# Substitutions in a nanobody designed against acylphosphatase

The target was acylphosphatase from Planctomycetota: MKQQRIVYFSGTVQGVGFRFTACRAAAGFDVTGCVRNLPDGRVHCLIEGQGDQIDAFLEELERRMRGYIRHTTQQTAPPSGRWESFDVAY

The starting nanobody, numbered sequentially like the target, was: QWQLVESGGGLVQAGGSLRLSCTASGFVSGIIRMGWYRQTAGNEREWVAFIWSEGRTWYADSVKGRFTISRDNAKNTVYLQMNSLKPEDTAVYYCAAKDRRTGKKSWGQGTPVTVSS

A model of the two together, with the target as the first chain:
Amino acid sequence: MKQQRIVYFSGTVQGVGFRFTACRAAAGFDVTGCVRNLPDGRVHCLIEGQGDQIDAFLEELERRMRGYIRHTTQQTAPPSGRWESFDVAY
Amino acid sequence: QWQLVESGGGLVQAGGSLRLSCTASGFVSGIIRMGWYRQTAGNEREWVAFIWSEGRTWYADSVKGRFTISRDNAKNTVYLQMNSLKPEDTAVYYCAAKDRRTGKKSWGQGTPVTVSS
Repeated sequence: MKQQRIVYFSGTVQGVGFRFTACRAAAGFDVTGCVRNLPDGRVHCLIEGQGDQIDAFLEELERRMRGYIRHTTQQTAPPSGRWESFDVAY
Repeated sequence: QWQLVESGGGLVQAGGSLRLSCTASGFVSGIIRMGWYRQTAGNEREWVAFIWSEGRTWYADSVKGRFTISRDNAKNTVYLQMNSLKPEDTAVYYCAAKDRRTGKKSWGQGTPVTVSS
């Protein structure tokens, strides 16, 4: 069953290729959504897909960004269906 | 555009094993990953396993520890080794490949698997 996952990353996460890395990782999974930098220095990631796919994507993203992420929060929500791909948002 | 051809499906008793094969033919450059989905009547196709072009693998929770995906790069072939099969694994199994450039999936014709109790 599809869901939406709302994820915030804290740490040295801006200016380090995080958003590029997220888009590259997302291409290997059945997920849609977006990634963006927030004014407070966090990175926001909104992901839609099956829960197993979202989990696999996040595991891979966190593996690639090991050492940069200090703290992660997640929330689950109903899917919006608005996203046809996974891209950088502004 | 490449074509995907699955084989290896069939009837097997619970606890048994099957090995599915999927061969990509035609112009095969640009595949980022290949994998397997399965579908029962009246339901959406459900993800089973992926293998990325660099060899990393990912599995759905329902098959972890029982199924193994592997690849033969020389043959452009992906295998799904299915062990400890259960009646709930009964489905039509589809191979899929994801195009790096377009992001679109291509599907095989499907190979039926029936697991009897």

All structures and effects on binding below were computed, so they are plausible estimates rather than measurements.

## Lys98Trp

The first variant replaced Lys98 in the binder's CDR3 with tryptophan. The starting design had no reliable placement on the target, so the lysine's partners were unknown. The variant underperformed the start in silico and was dropped. Its placement was also uncertain, leaving no contacts to explain the result.

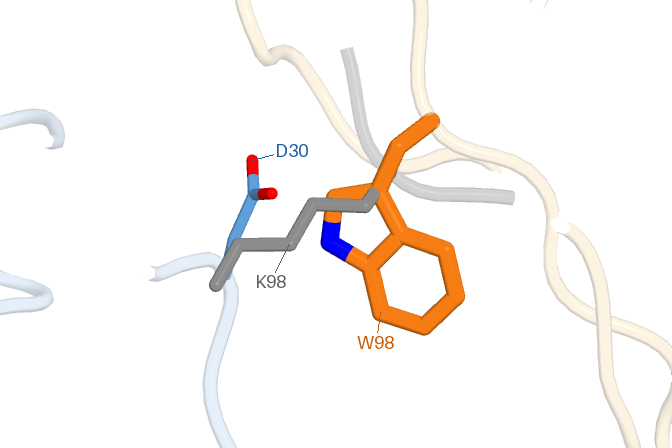
Lys98Trp near target Asp30, with the old binder laid onto the new pose, the old side chain in gray, the new one in orange and the target residue in blue. In every panel, a dashed line is a polar contact in that particular model; the discussion ignores those that don't recur across predictions.

## Arg33Lys

Binder Arg33 in CDR1, whose contacts were likewise undefined, became lysine, keeping the positive charge without the branched guanidinium group. The calculation disfavored this substitution, and the start remained the running best. No dependable complex emerged to show why.

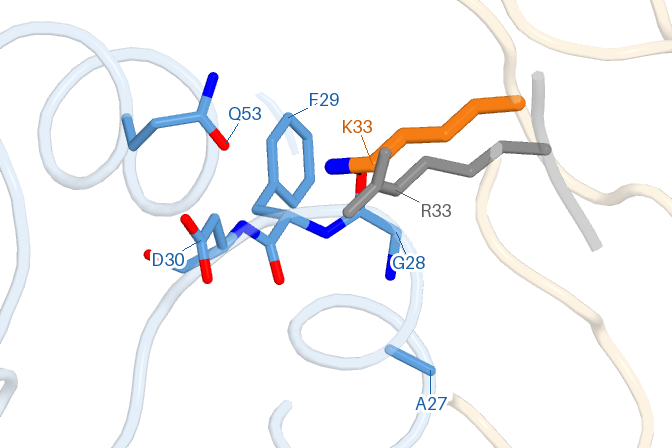
Arg33Lys with target Ala27, Gly28, Phe29, Asp30 and Gln53.

## Trp52Asp

In CDR2, binder Trp52, which had no assignable partners, was exchanged for a small, negatively charged aspartate. The predicted effect was negative, so tryptophan stayed. The binding mode was still unresolved, and the cause was unclear.

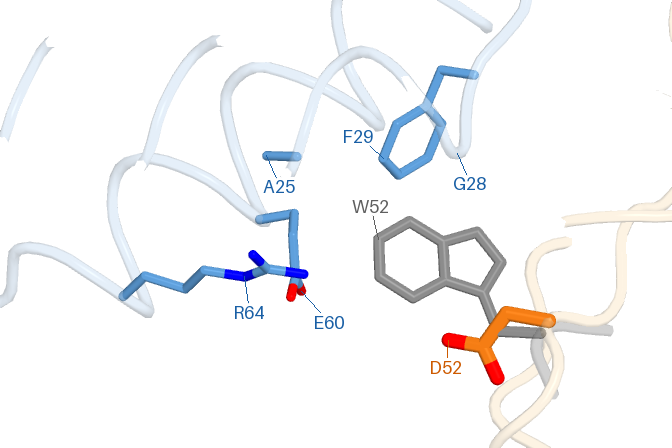
Trp52Asp with target Ala25, Gly28, Phe29, Glu60 and Arg64.

## Arg33Phe

Binder Arg33, still without defined contacts, was changed to phenylalanine, an uncharged aromatic residue. This was predicted to be harmful and was not kept. Neither replacement for this arginine had given the nanobody a credible position on the target.

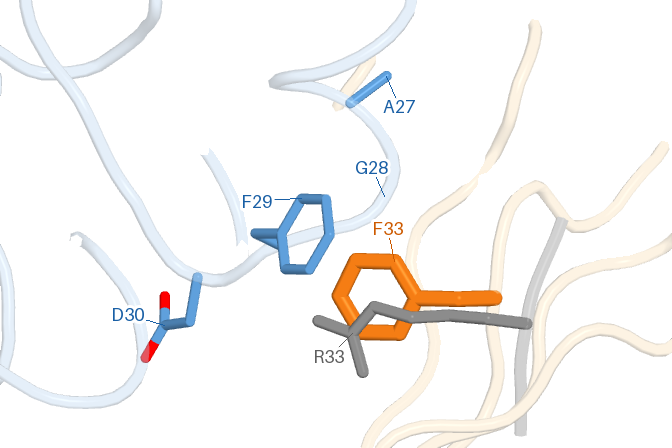
Arg33Phe with target Ala27, Gly28, Phe29 and Asp30.

## Trp58Tyr

Tyrosine took the place of binder Trp58 in CDR2, another residue with no known partners. This variant outperformed the start in silico and became the running best.

The complex was now well defined. Tyr58 lay against target Phe29, in a loop, and Ala56, Glu59 and Glu60, on a helix, and it formed a hydrogen bond with Glu60. A single ring probably fitted between loop and helix more easily than the larger indole.

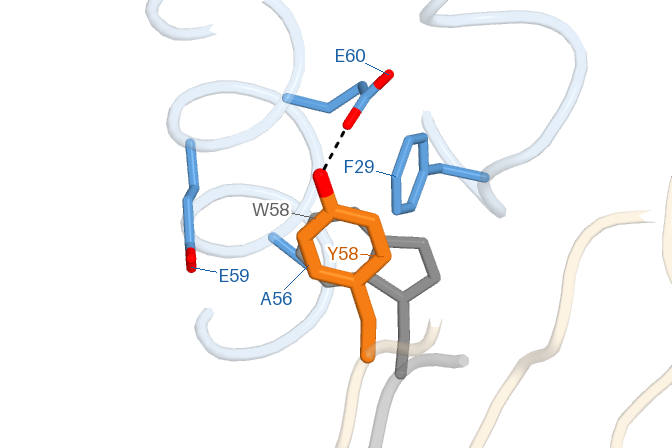
Trp58Tyr with target Phe29, Ala56, Glu59 and Glu60.

## Arg56Gly

Binder Arg56 in CDR2 was replaced with glycine. The arginine had made a salt bridge to target Glu60 and rested against target Arg63, despite their shared charge. The calculation strongly disfavored the variant, and arginine was retained.

The nanobody no longer docked convincingly. Losing the salt bridge and packing apparently outweighed any relief from repulsion, although glycine may also have loosened the loop.

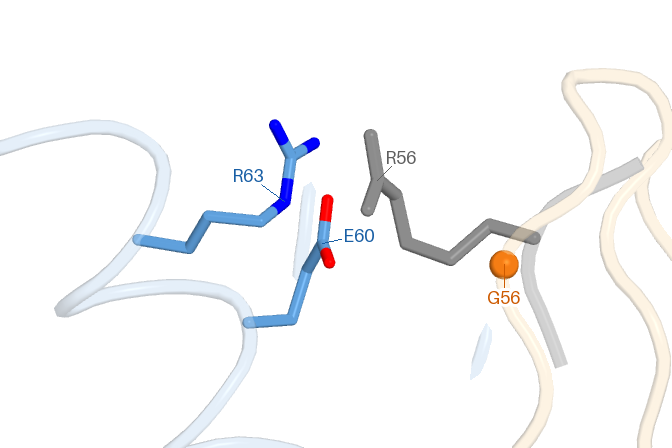
Arg56Gly with target Glu60 and Arg63.

## Tyr58Ser

Serine replaced binder Tyr58, which had touched target Phe29, Ala56 and Glu59 and hydrogen-bonded to Glu60. The predicted effect was strongly negative, so the running best was unchanged. The binding mode became uncertain. Serine kept a hydroxyl but was presumably too short to fill the ring's space.

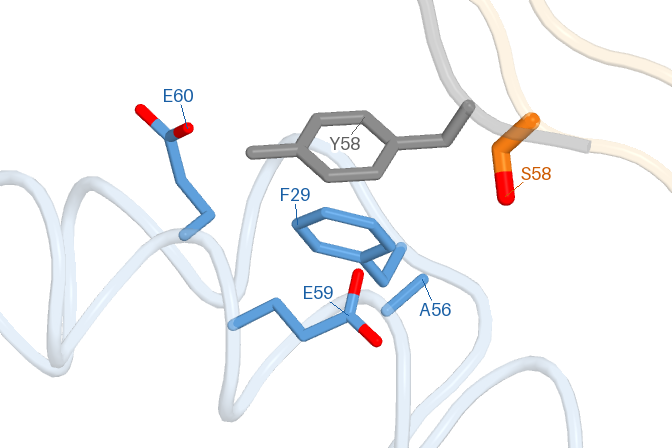
Tyr58Ser with target Phe29, Ala56, Glu59 and Glu60.

## Tyr58Phe

Changing binder Tyr58 to phenylalanine removed only the hydroxyl from the residue that had hydrogen-bonded to target Glu60. The substitution was predicted to be roughly neutral, and tyrosine stayed in the running best.

Phe58 kept only the contact with target Phe29. Binder Trp52 gained a hydrogen bond to the target's Gly28 backbone and contact with its Glu60, while binder Phe50 and Arg56 stopped packing against target Phe29 and Arg63, respectively. The ring seemed to matter more than the hydroxyl, though these shifts may have compensated for the missing bond.

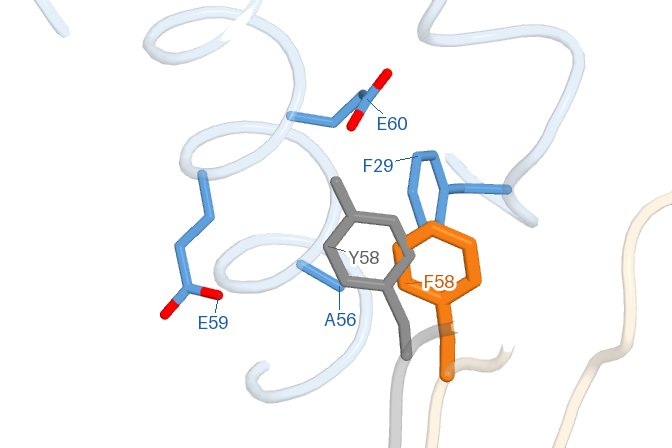
Tyr58Phe with target Phe29, Ala56, Glu59 and Glu60.

## Lys98Arg

Binder Lys98 was changed to arginine. In the running best, the lysine leaned against target Ala27 and hydrogen-bonded to its backbone. The variant underperformed in silico and was set aside.

Arg98 preserved the hydrogen bond, packed against target Gly28 instead and added a salt bridge to target Asp30. These contacts did not account for the decline, though the larger charged group may have been harder to accommodate.

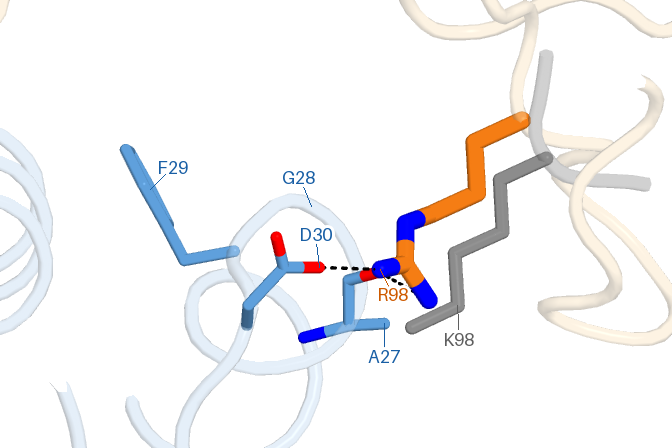
Lys98Arg with target Ala27, Gly28, Phe29 and Asp30.

## Lys98Gln

Glutamine, a neutral amide, replaced binder Lys98 at its contact with the target's Ala27 backbone. This was predicted to be very harmful, and lysine was kept. No trustworthy arrangement of the two proteins remained. Glutamine can donate hydrogen bonds, but it may have lacked the reach or charge needed here.

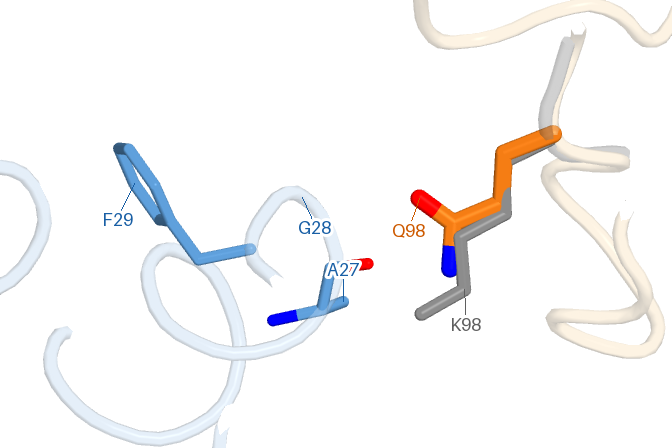
Lys98Gln, with the variant laid onto the earlier design's pose, beside target Ala27, Gly28 and Phe29.

## Phe50His

Binder Phe50 in CDR2, which sat against target Phe29 and Gln53, became histidine. The calculation disfavored the change, leaving phenylalanine in place. His50 only grazed target Gly28 and Gln53. The smaller, more polar ring was probably a poorer partner for the target's hydrophobic Phe29.

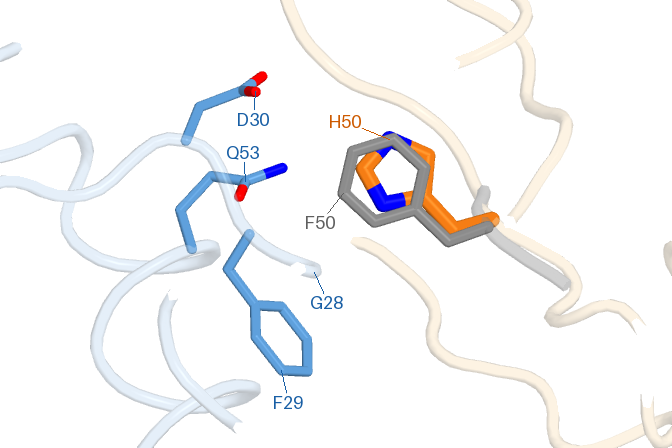
Phe50His with target Gly28, Phe29, Asp30 and Gln53.

## Trp52Ile

Isoleucine replaced binder Trp52, which in the running best lay over target Gly28 and Phe29. The predicted effect was positive, and the substitution was carried forward alongside Trp58Tyr.

Ile52 contacted target Glu60 instead. Binder Glu54 gained a salt bridge to target Arg64, although binder Arg56 also came near that positive charge. A compact hydrophobic side chain may have let CDR2 settle against the helix. Smaller size alone seemed insufficient, since aspartate had been disfavored here in the starting design.

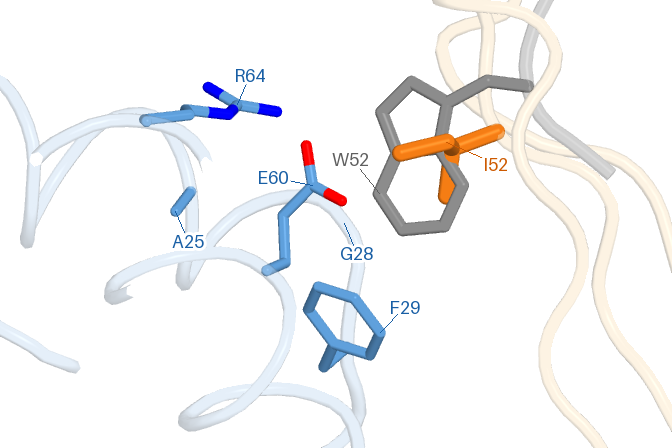
Trp52Ile with target Ala25, Gly28, Phe29, Glu60 and Arg64.

## Ile32Arg

Binder Ile32 in CDR1, which touched target Ala27, was exchanged for arginine. The variant fell far below the running best in silico and was discarded. Its position on the target could not be established. A long, charged side chain was probably ill suited to a small nonpolar contact.

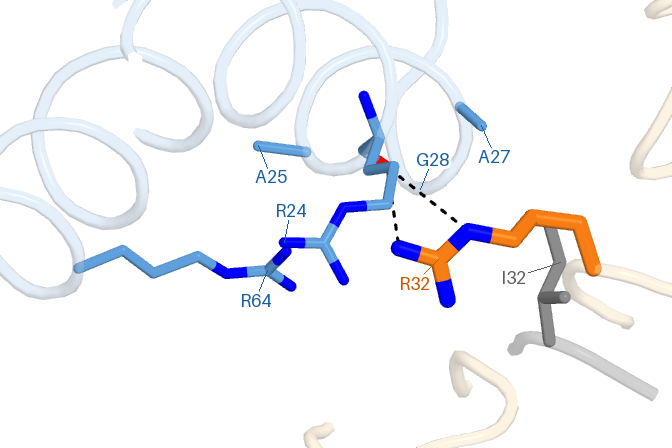
Ile32Arg with target Arg24, Ala25, Ala27, Gly28 and Arg64.

## Lys105Ala

Alanine replaced binder Lys105 in CDR3, which had formed a salt bridge with target Asp30. The calculation favored this variant, which became the running best.

Ala105 had no consistent contact with the target, so the contacts did not explain the gain. One possibility was that the salt bridge had contributed too little to repay the cost of ordering and desolvating a flexible lysine.

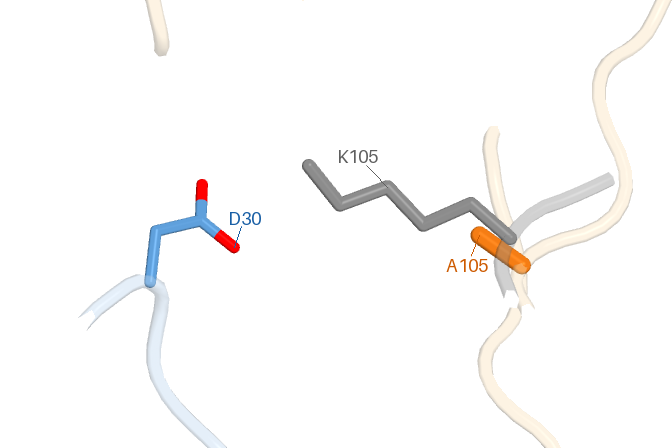
Lys105Ala with target Asp30.

## Tyr58Val

Binder Tyr58, still nestled among target Phe29, Ala56, Glu59 and Glu60, was changed to valine. The substitution was predicted to be highly harmful and was not adopted. The complex lost its defined geometry, as it had with serine. Hydrophobic character alone apparently could not replace the reach and flat face of a six-membered ring.

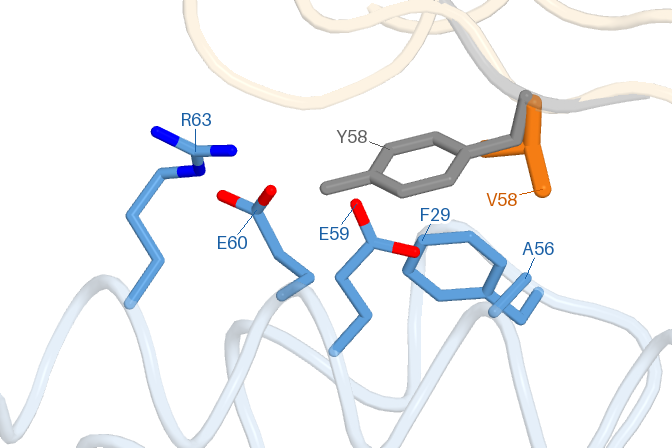
Tyr58Val, with the variant laid onto the earlier design's pose, beside target Phe29, Ala56, Glu59, Glu60 and Arg63.

## Ile52Pro

Proline was substituted for binder Ile52, which had rested on target Glu60. The variant underperformed by a wide margin in silico, and isoleucine stayed. No reliable docking was found. Proline restricts the backbone and lacks an amide hydrogen, so it may have distorted CDR2, which supplied much of the interface.

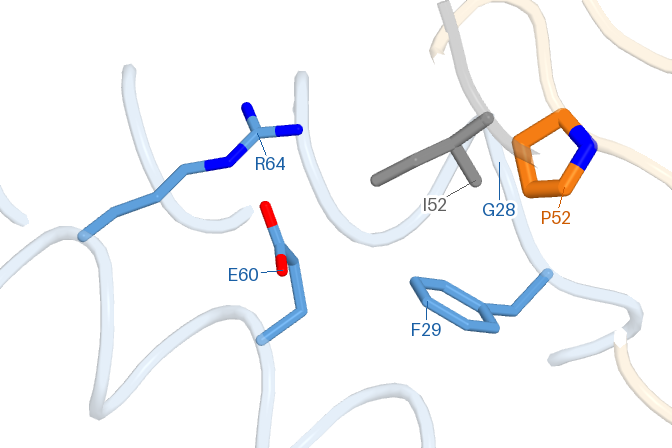
Ile52Pro with target Gly28, Phe29, Glu60 and Arg64.

## Ile32Ser

Binder Ile32, the neighbor of target Ala27, became a small, polar serine. The calculation heavily disfavored this variant, so the running best stood. The nanobody's placement was again doubtful. Losing nonpolar bulk may have weakened either the contact itself or the support for CDR1.

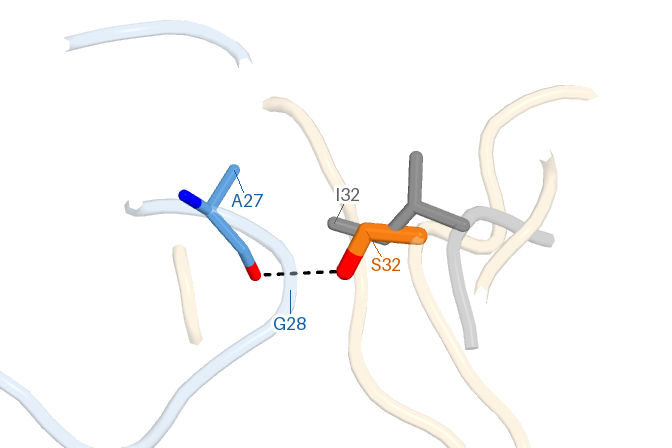
Ile32Ser with target Ala27 and Gly28.

## Lys98Phe

Phenylalanine replaced binder Lys98, whose contact at this stage was the hydrogen bond to the target's Ala27 backbone. A large negative effect was predicted, and lysine remained. The variant had no clear binding mode. A phenyl ring cannot donate that hydrogen bond, which probably contributed, although arginine had shown that keeping the bond was not enough.

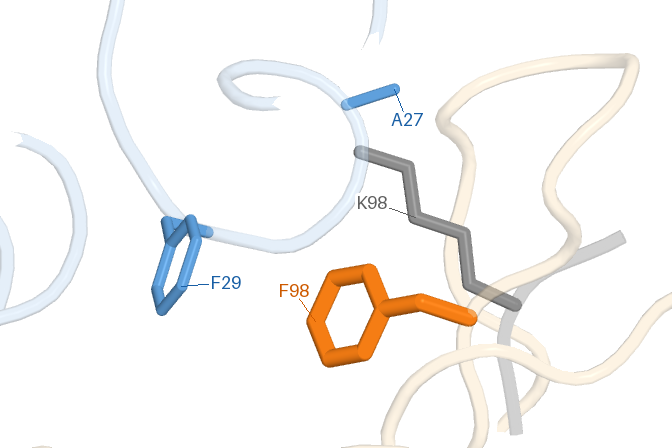
Lys98Phe with target Ala27 and Phe29.

## Ile32Ala

Binder Ile32 was shortened to alanine at its contact with target Ala27. This variant greatly underperformed in silico and was not kept.

Ala32 still touched target Ala27, but binder Phe50 lost contact with target Asp30. Binder Asp61, in the framework, lost both its backbone hydrogen bond to target Asp52 and its proximity to that like charge. These distant changes suggested that isoleucine's bulk helped set the orientation of the whole nanobody.

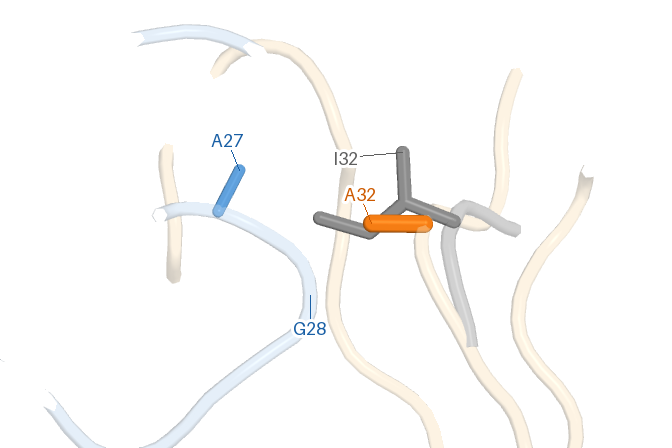
Ile32Ala with target Ala27 and Gly28.

## Trp52Ile, Trp58Tyr and Lys105Ala together

The best design overall carried these three substitutions. It far outperformed the start in silico and had a confidently predicted interface.

Its sequence was: QWQLVESGGGLVQAGGSLRLSCTASGFVSGIIRMGWYRQTAGNEREWVAFIISEGRTYYADSVKGRFTISRDNAKNTVYLQMNSLKPEDTAVYYCAAKDRRTGKASWGQGTPVTVSS

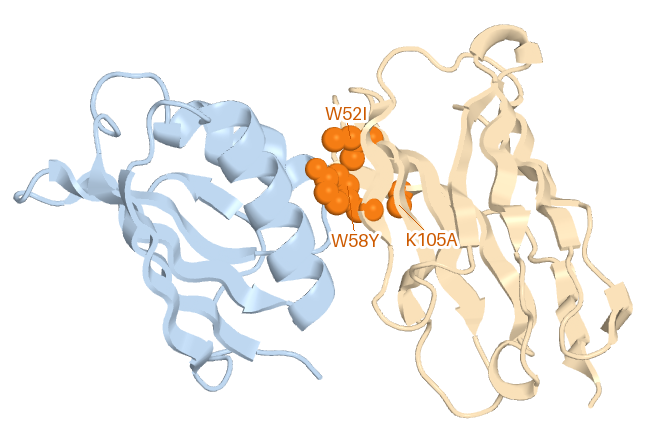
The whole final complex, with the target in pale blue, the binder in pale orange and the side chains of binder Ile52, Tyr58 and Ala105 as orange spheres.

## What the predictions favored against this target

The predictions favored a binder that covered both the target's Ala27 to Asp30 stretch and its helix from Asp52 to Arg64. Binder CDR2 bridged the two. It did best with a six-membered aromatic ring at 58, either tyrosine or phenylalanine, along with phenylalanine at 50 and a compact hydrophobic isoleucine at 52. Binder Arg56 and Glu54 complemented the charges of target Glu60 and Arg64, although Glu54 was never varied.

At target Ala27, the calculation preferred a bulky nonpolar isoleucine at binder position 32 and a lysine at 98 to reach the backbone. In the final model, binder Arg33 hydrogen-bonded to the target's Gly28 backbone and formed a salt bridge with its Asp30. The binder's framework also took part, with Tyr37 bonding to target Asp30, Trp47 lying against target Asp52 and Gln53, and Asp61 making a backbone hydrogen bond to target Asp52. No alternatives were tested at those framework positions.

The changes to avoid in the binder, by these predictions, were small side chains or tryptophan at 58, small or charged ones at 32, histidine at 50, proline or aspartate at 52, glycine at 56, and every tested replacement of Arg33 or Lys98. Extra salt bridges to target Asp30 were a poor guide: the variant that added one was disfavored, while the variant that gave one up for alanine at binder position 105 was favored.